The target was the DUF1048 domain-containing protein from Streptomycetaceae.

Target sequence: MSIQDIIEGKKQWRAHVARIKVLPPDYQIVYKEMQRYLFKVGPISLSDGSLLPGIVDFFEEGVAAGKGVLELIGTDVAAFCDDLVKDSPTYADVYQASISAEPGANEK

Starting minibinder: LEEIIKALLKMLANEPKNEDNIYSIMYISNRIFGKMLQQVIEEAEKSGISSKQARKEIIKILKALLKLQKILQDMLDELEEEDDQ

Predicted starting complex, target first:
């Protein structure tokens, strides 16, 4: 893990933001809310690099189909996000499980 | 690990304080720390390190990530005072 990984991540992020900026305004507003929510939740699926770009892929399909963003995902943005990540533990979940396995919770 | 955190904080200090730059650091940290976690898990599964050692490394990595994410989240909350509902 190195400075090169940071540089590559920054490049990937810039490309990601550019995709969002060309979406219709309503899609951009909802994406921003989803992004904020997902980073607060902290699902470990954020780390594989496909979660956020996958949302944009789905949004692009909705735009191509002539749909409004709420027609595409519904009015409860948090519920949509919860379903997206329902099979992913959060970083906090894994941390808590790891510290619960310390001597106080498990002899080893 | 500290080397990576130091580099990310230096990036944060050298760039304008706005939501996009803060999210870029959040994204990058998730990617890098996620790779570190995966490597520890894979080495433990291949019997390269003991499960006790793997747990200690996982705790260290996660603690650092969660602490960094909280700092960044607090900065976002200050910028978006009335983000609400």
């Amino acid at each position: 893990m190195s400075i090169q990984d940071i540089i590559e991540g920054k490049k990937q992020w810039r490309a990601h933001v550019a995709r969002i900026k060309v979406l219709p305004p309503d899609y951009q507003i909802v994406y921003k809310e989803m992004q904020r929510y997902l980073f607060k939740v902290g699902p470990i699926s954020l780390s594989d690099g496909s979660l956020l770009p996958g949302i944009v892929d789905f949004f692009e399909e909705g735009v191509a189909a002539g749909k409004g963003v709420l027609e595409l995902i519904g009015t409860d943005v948090a519920a949509f996000c919860d379903d997206l990540v329902k099979d992913s533990p959060t970083y906090a979940d894994v941390y808590q499980a790891s510290i619960s396995a310390e001597p106080g919770a498990n002899e080893k | 690990l500290e080397e990576i955190i130091k580099a990310l904080l230096k990036m944060l200090a050298n760039e304008p304080k706005n939501e996009d730059n803060i999210y870029s650091i959040m994204y990058i940290s998730n990617r890098i720390f996620g790779k570190m976690l995966q490597q520890v898990i894979e080495e433990a599964e291949k019997s390269g390190i003991s499960s006790k050692q793997a747990r200690k490394e996982i705790i260290k990595i996660l603690k650092a990530l969660l602490k960094l994410q909280k700092i960044l989240q607090d900065m976002l909350d200050e910028l978006e005072e009335e983000d609400d509902q």

Every structure here, and every gain, loss or tie, is a computational estimate rather than a measurement.

## Trial 1: Leu62Lys + Lys63Phe

According to the prediction, Leu62Lys + Lys63Phe made the binder worse at holding the target. In binder helix 3, Leu62 had nestled against target Tyr91, Val94 and Tyr95, whereas lysine only grazed target Ala92. Binder Phe63 lost the old lysine's contact with Tyr95, and binder Asn30 lost its hold on Tyr91. Putting a charge into this hydrophobic patch was the likely problem, though the swaps weren't separated. The starting design stayed the current lead.

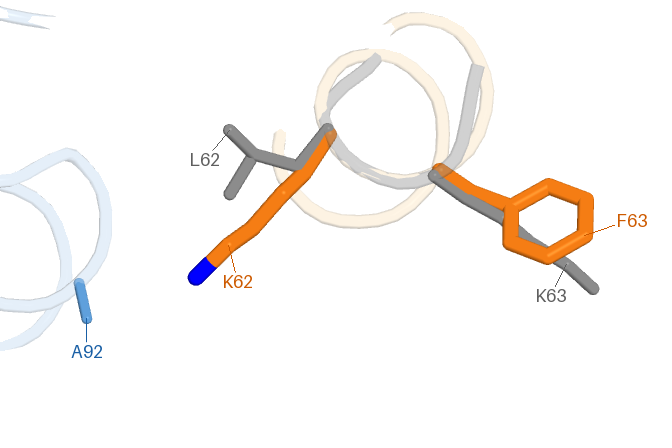
Leu62Lys + Lys63Phe near target Ala92, with the old binder overlaid on the new pose, old side chains gray, new ones orange and target residues blue. Here and below, any dashes link polar atoms that lie close in one sampled model; the text follows the consensus of the predictions, so the two can differ.

## Trial 2: Leu62Ile + Gln69Ile + Asp83Gln

On a quick computational pass, Leu62Ile + Gln69Ile + Asp83Gln seemed binding-neutral and was not kept. Binder Ile62 still met target Tyr91, Val94 and Tyr95, suggesting that another aliphatic side chain fitted there. Before and after, binder position 69 only brushed target Phe39, and 83 had no lasting partner.

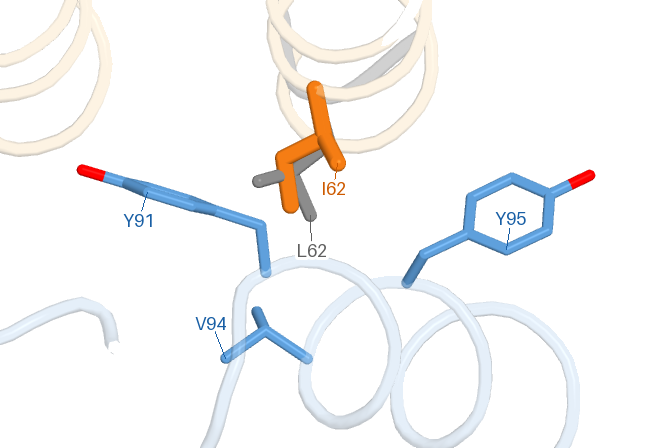
Leu62Ile with target Tyr91, Val94 and Tyr95.

## Trial 3: Ser24Ile

The predicted consequence of Ser24Ile was preserved binding, so the current lead stood. Both side chains rested against target Trp13 from binder helix 2. The added hydrophobic bulk found no new partner, and binder Asp20 lost its hydrogen bond to that tryptophan.

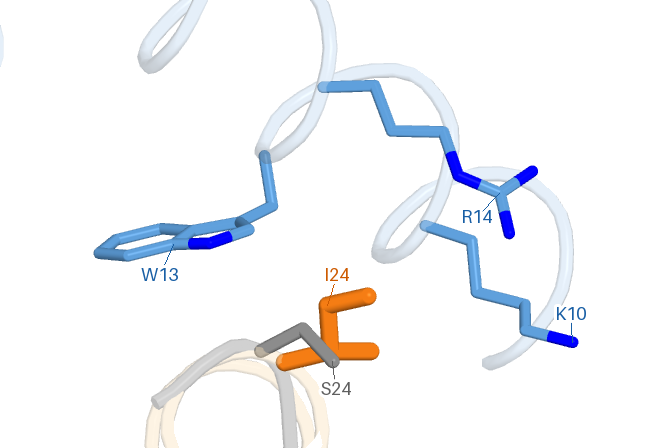
Ser24Ile with target Lys10, Trp13 and Arg14.

## Trial 4: Glu19Thr

Modelled binding with Glu19Thr held, and the swap was dropped. Binder Glu19's salt bridge to target Lys32 disappeared, as did binder Glu15's to target Lys10. New bridges from binder Arg55 and Asp77 to target Glu102 and Lys40, respectively, may have compensated.

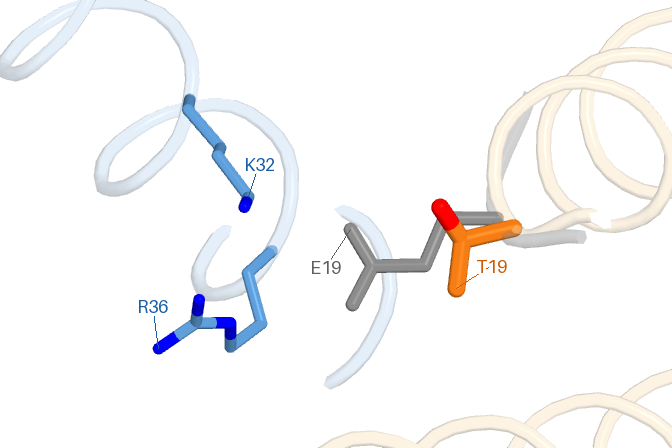
Glu19Thr with target Lys32 and Arg36.

## Trial 5: Ser24Gly + Ile32Met + Gln73Arg

As for Ser24Gly + Ile32Met + Gln73Arg, the binder was predicted to bind about as well as before. Glycine largely gave up target Trp13, methionine kept target Ile6 but not Asp5, and arginine lay against target Lys40 as glutamine had. Binder Asp20 gained a salt bridge to target Lys21, perhaps offsetting the losses. The current lead was unchanged.

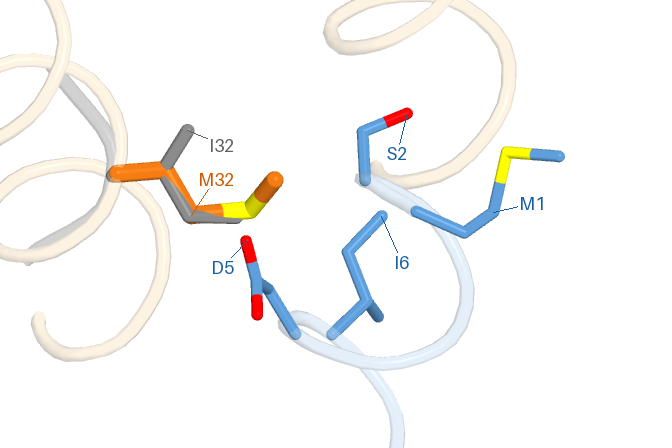
Ile32Met with target Met1, Ser2, Asp5 and Ile6.

## Trial 6: Ile28Glu + Asn30Met + Ile59Trp

By the prediction, Ile28Glu + Asn30Met + Ile59Trp loosened the binder's hold, and the set was discarded. Binder Ile28 had covered target Ile6, Gly9 and Lys10, but glutamate kept only Gly9. The methionine added target Phe39 while losing the hydrogen bond to target Tyr91, and the tryptophan added target Tyr95. Lost hydrophobic cover at 28 is a plausible but unisolated cause.

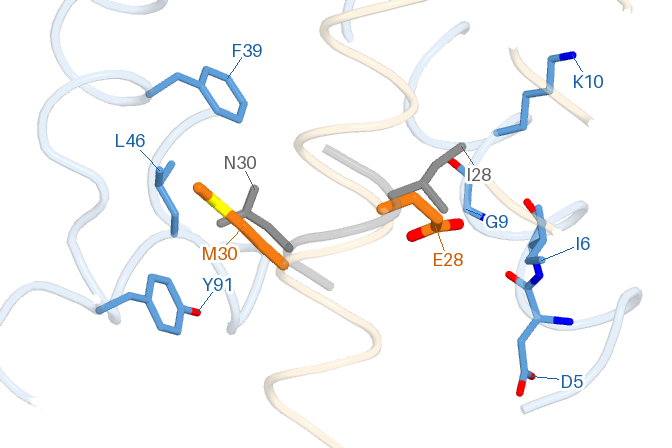
Ile28Glu + Asn30Met with target residues including Ile6, Gly9, Lys10, Phe39 and Tyr91.

## Trial 7: Tyr23Leu

Tyr23Leu looked binding-neutral in the model and was not adopted. From binder helix 2, leucine still reached target Trp13 and Phe39, though no longer Gln35. Hydrophobic contact with those two rings apparently mattered more than having a ring on the binder.

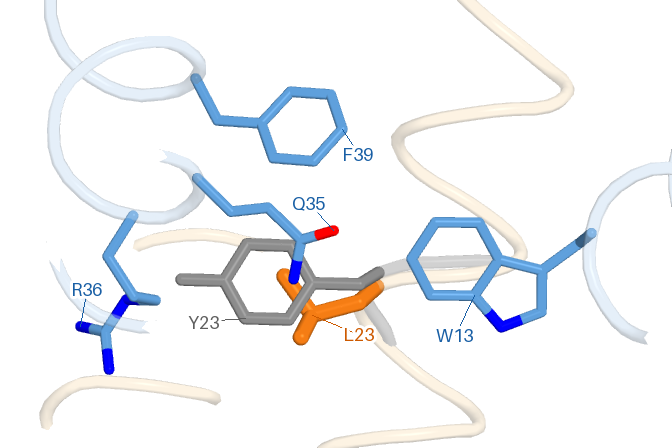
Tyr23Leu with target Trp13, Gln35, Arg36 and Phe39.

## Trial 8: Asn30Tyr + Leu66Met

The computed result of Asn30Tyr + Leu66Met was preserved binding. Binder Tyr30 added contact with target Phe39 and traded the hydrogen bond to target Tyr91 for a backbone one to target Ser47. Binder Met66 kept target Ala92 and Tyr95 but lost Tyr91. Neither swap went forward.

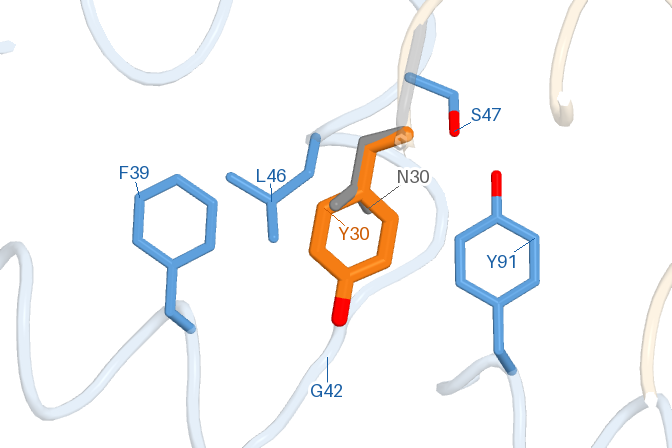
Asn30Tyr with target Phe39, Leu46, Ser47 and Tyr91.

## Trial 9: Tyr27Phe

Predicted binding with Tyr27Phe held, leaving the current lead in place. Removing the hydroxyl in binder helix 2 cost the hydrogen bond to target Gln12 and contact with target Gly9, while the ring lay against Gln12 and Trp13. That bond therefore seemed dispensable.

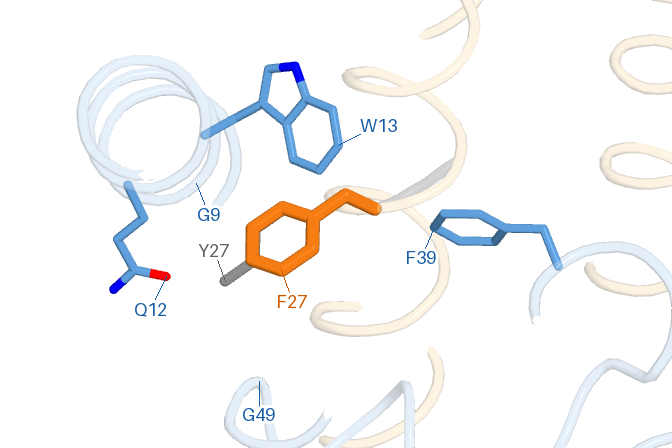
Tyr27Phe with target Gly9, Gln12 and Trp13.

## Trial 10: Tyr27Ser + Ile28Arg + Leu62Phe

With Tyr27Ser + Ile28Arg + Leu62Phe, the binder ended up binding worse in the model, so none was kept. Serine retained only target Trp13, arginine kept isoleucine's partners, and phenylalanine added target Ile44. The contacts don't single out a cause, although arginine beside target Lys10 could be repulsive, and this was another losing set with a charge at binder position 28.

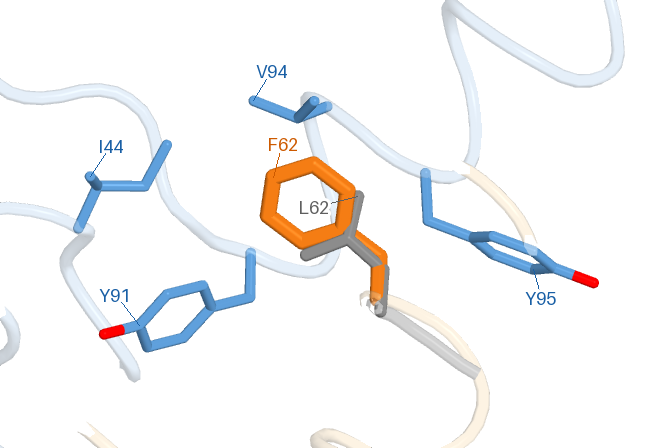
Leu62Phe with target Ile44, Tyr91, Val94 and Tyr95.

## Trial 11: Lys63Ala

According to the prediction, Lys63Ala made the binder no better or worse at holding the target. Alanine scarcely reached target Tyr95, which lysine had leaned on, so that contact probably contributed little. The current lead kept its lysine.

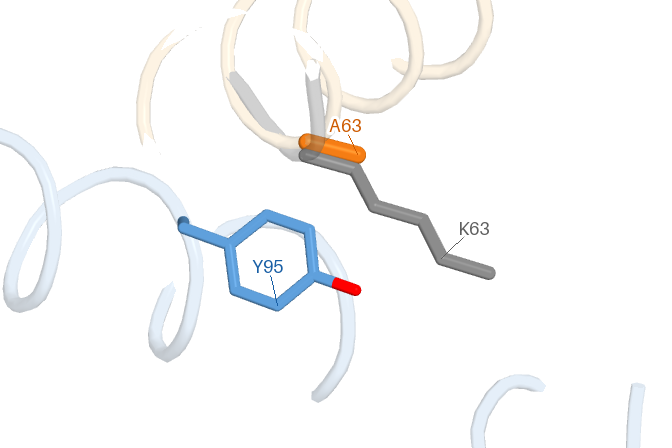
Lys63Ala with target Tyr95.

## Trial 12: Glu15Trp + Glu19Met + Arg55Lys

Glu15Trp + Glu19Met + Arg55Lys seemed neutral for predicted binding and was set aside. In the binder's loop, Trp15 replaced the salt bridge to target Lys10 with packing, as a broad ring can do along a lysine chain. Binder Met19 lost the bridge to target Lys32, and binder Lys55 only skimmed target Ala101 and Glu102, where arginine had rested on Ser98 and Ala101.

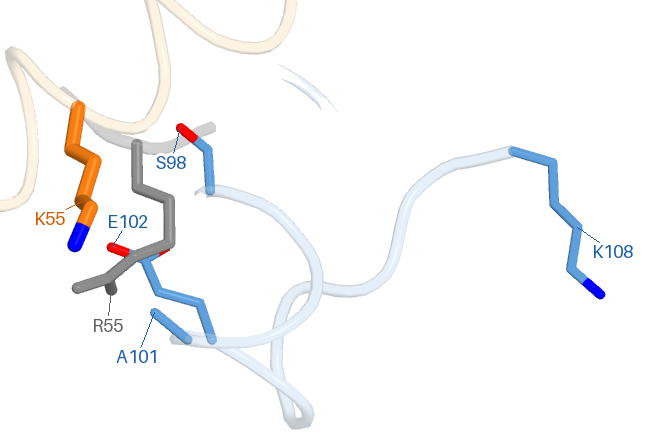
Arg55Lys with target Ser98, Ala101, Glu102 and Lys108.

## Trial 13: Ser24Glu + Ile59Val + Leu65Asn

The net effect of Ser24Glu + Ile59Val + Leu65Asn was similar computed binding, and the current lead stayed. Glutamate added contact with target Lys10 and a salt bridge to target Arg14, while valine kept target Ser98 and Ile99 and added Tyr95. Binder positions 62 and 65 both loosened from target Tyr91, possibly cancelling those gains.

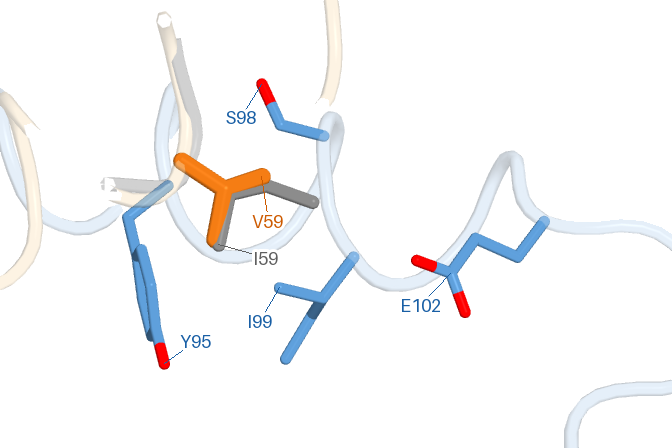
Ile59Val with target Tyr95, Ser98, Ile99 and Glu102.

## Trial 14: Leu8Phe

Binding with Leu8Phe was predicted to hold, and the swap was not retained. Leucine in binder helix 1 had touched target Ile6, whereas phenylalanine found no consistent partner. That contact seemed to matter little.

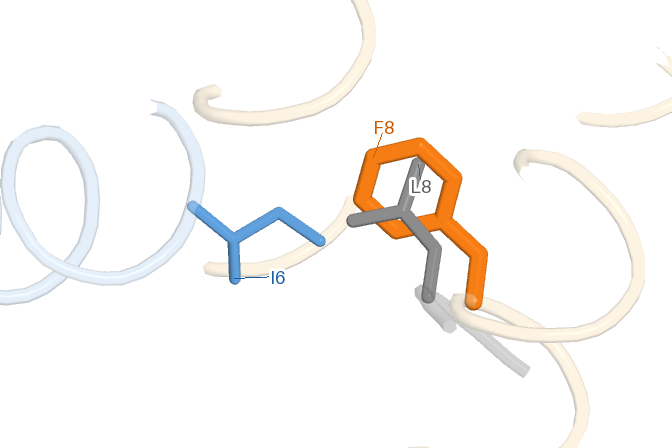
Leu8Phe with target Ile6.

## Trial 15: Tyr27Gln + Lys63Arg

As for Tyr27Gln + Lys63Arg, the binder ended up binding better in the prediction, and this became the current lead. Binder Gln27 left target Gly9 and Gln12, kept Trp13, reached Phe39 and hydrogen-bonded to the backbone of target Leu46. Binder Arg63 hydrogen-bonded to target Tyr95, which lysine had merely touched. Elsewhere, binder Ser24 gained a hydrogen bond to target Lys10, and binder Asn30 lost its bond to target Tyr91. Better-placed polar groups may explain the gain, but neither swap can take sole credit.

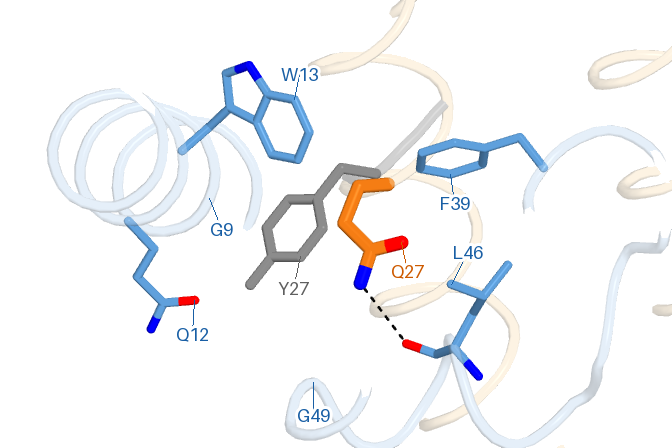
Tyr27Gln with target Gln12, Trp13, Phe39 and Leu46.

## Trial 16: Arg31Val + Leu66Phe

In the prediction, Arg31Val + Leu66Phe left the binder's hold about the same, and neither was kept. Binder Arg31 had hydrogen-bonded to target Gln12 and the Ser47 backbone while lying along target residues 47 to 49, a stretch valine hardly reached. Binder Phe66 kept target Tyr91 and Tyr95 but lost Ala92. The contacts don't explain why losing so much cost so little.

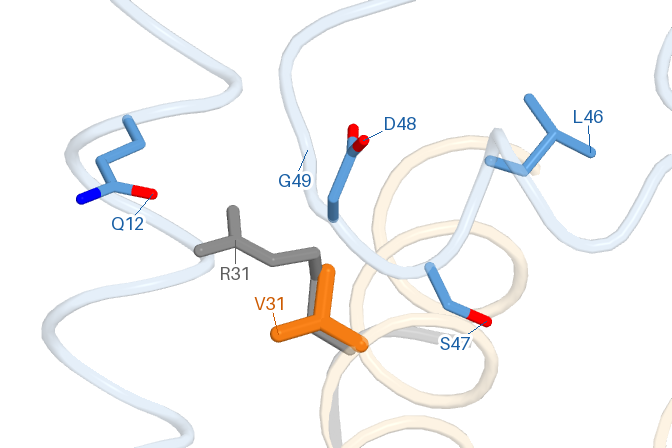
Arg31Val with target Gln12, Ser47, Asp48 and Gly49.

## Trial 17: Met11Ser

Met11Ser seemed to help modelled binding and joined the current lead. Methionine in binder helix 1 had lain against target Ile6 and Lys10, whereas serine engaged Lys10 through side-chain and backbone hydrogen bonds. Binder Glu15 also settled against that lysine as binder Ser24 let go of it. This swap came alone, so the gain was its own, probably because a small polar residue suited the lysine's charged end.

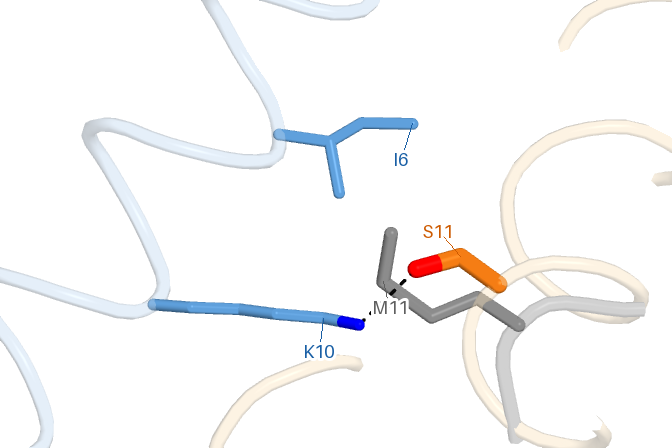
Met11Ser with target Ile6 and Lys10.

## Trial 18: Asn30Ala + Phe33Tyr + Lys60Tyr

The predicted consequence of Asn30Ala + Phe33Tyr + Lys60Tyr was strengthened binding, and all three entered the current lead. Binder Ala30 kept contact with target Leu46 and the backbone hydrogen bond to target Ser47, but lost Tyr91. Binder positions 33 and 60 made no persistent target contact before or after. The contacts don't account for the gain, though alanine's preference for helices might have steadied helix 2.

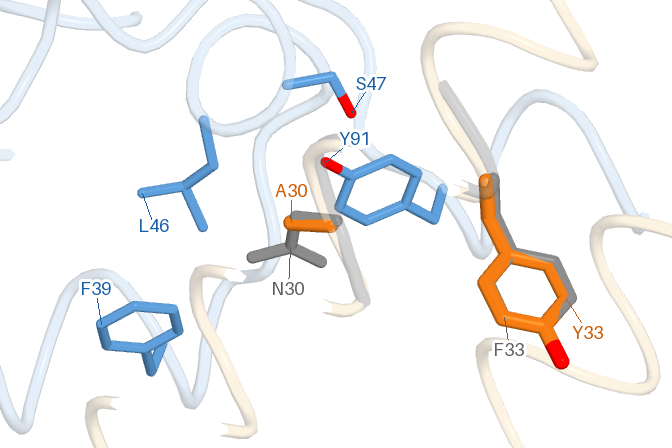
Asn30Ala + Phe33Tyr with target Phe39, Leu46, Ser47 and Tyr91.

## Trial 19: Glu15Ala

Predicted binding with Glu15Ala worsened sharply, and the swap was rejected. Binder Glu15 had both lain against target Lys10 and formed a salt bridge with it, while alanine barely reached it. Charge alone seems an incomplete explanation, since trials 4 and 12 lost that bridge without harm. The position may need a side chain long enough to cover the lysine, or it may have mattered more once binder Met11 was gone.

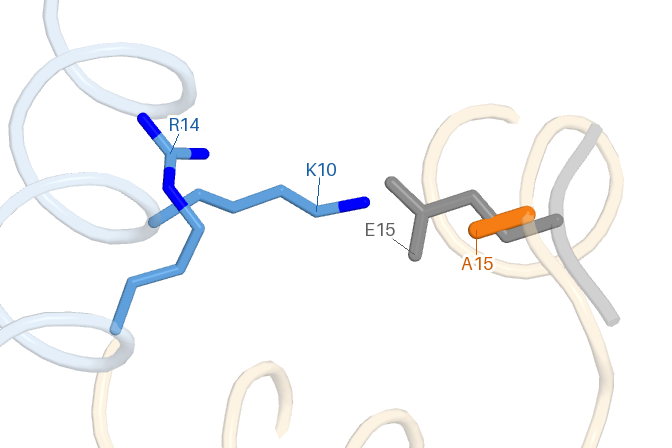
Glu15Ala with target Lys10 and Arg14.

## The best design and what this target wants

The best design came from trial 18 and carried Met11Ser + Tyr27Gln + Asn30Ala + Phe33Tyr + Lys60Tyr + Lys63Arg. It was predicted to bind far better than the start, with a confidently modelled interface.

Final sequence: LEEIIKALLKSLANEPKNEDNIYSIMQISARIYGKMLQQVIEEAEKSGISSKQARKEIIYILRALLKLQKILQDMLDELEEEDDQ

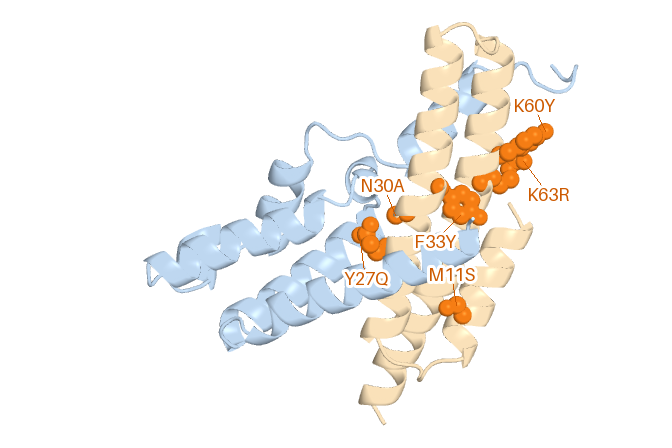
The final complex, with the target pale blue, the binder pale orange and side chains that differ from the start as orange spheres.

Around target Lys10, the predictions favored a small hydrogen-bonding serine at binder position 11 and glutamate at 15. Along binder helix 2, they favored a hydrophobic residue at 23 against target Trp13 and Phe39, and isoleucine at 28 over target Gly9 and Lys10. Binder Gln27 and Ala30, which hydrogen-bonded to target Leu46 and Ser47 respectively, were favored as parts of combined swaps.

Along binder helix 3, the predictions favored hydrophobic residues at 59, 62 and 66 against the target stretch from Tyr91 to Ile99, with leucine or isoleucine at 62. Arginine at 63, introduced alongside Gln27, supplied a hydrogen bond to target Tyr95.

The clearest thing to avoid was trimming binder Glu15 to alanine. Charges at binder positions 28 and 62 also looked unfavorable, though they were only tried together with other swaps.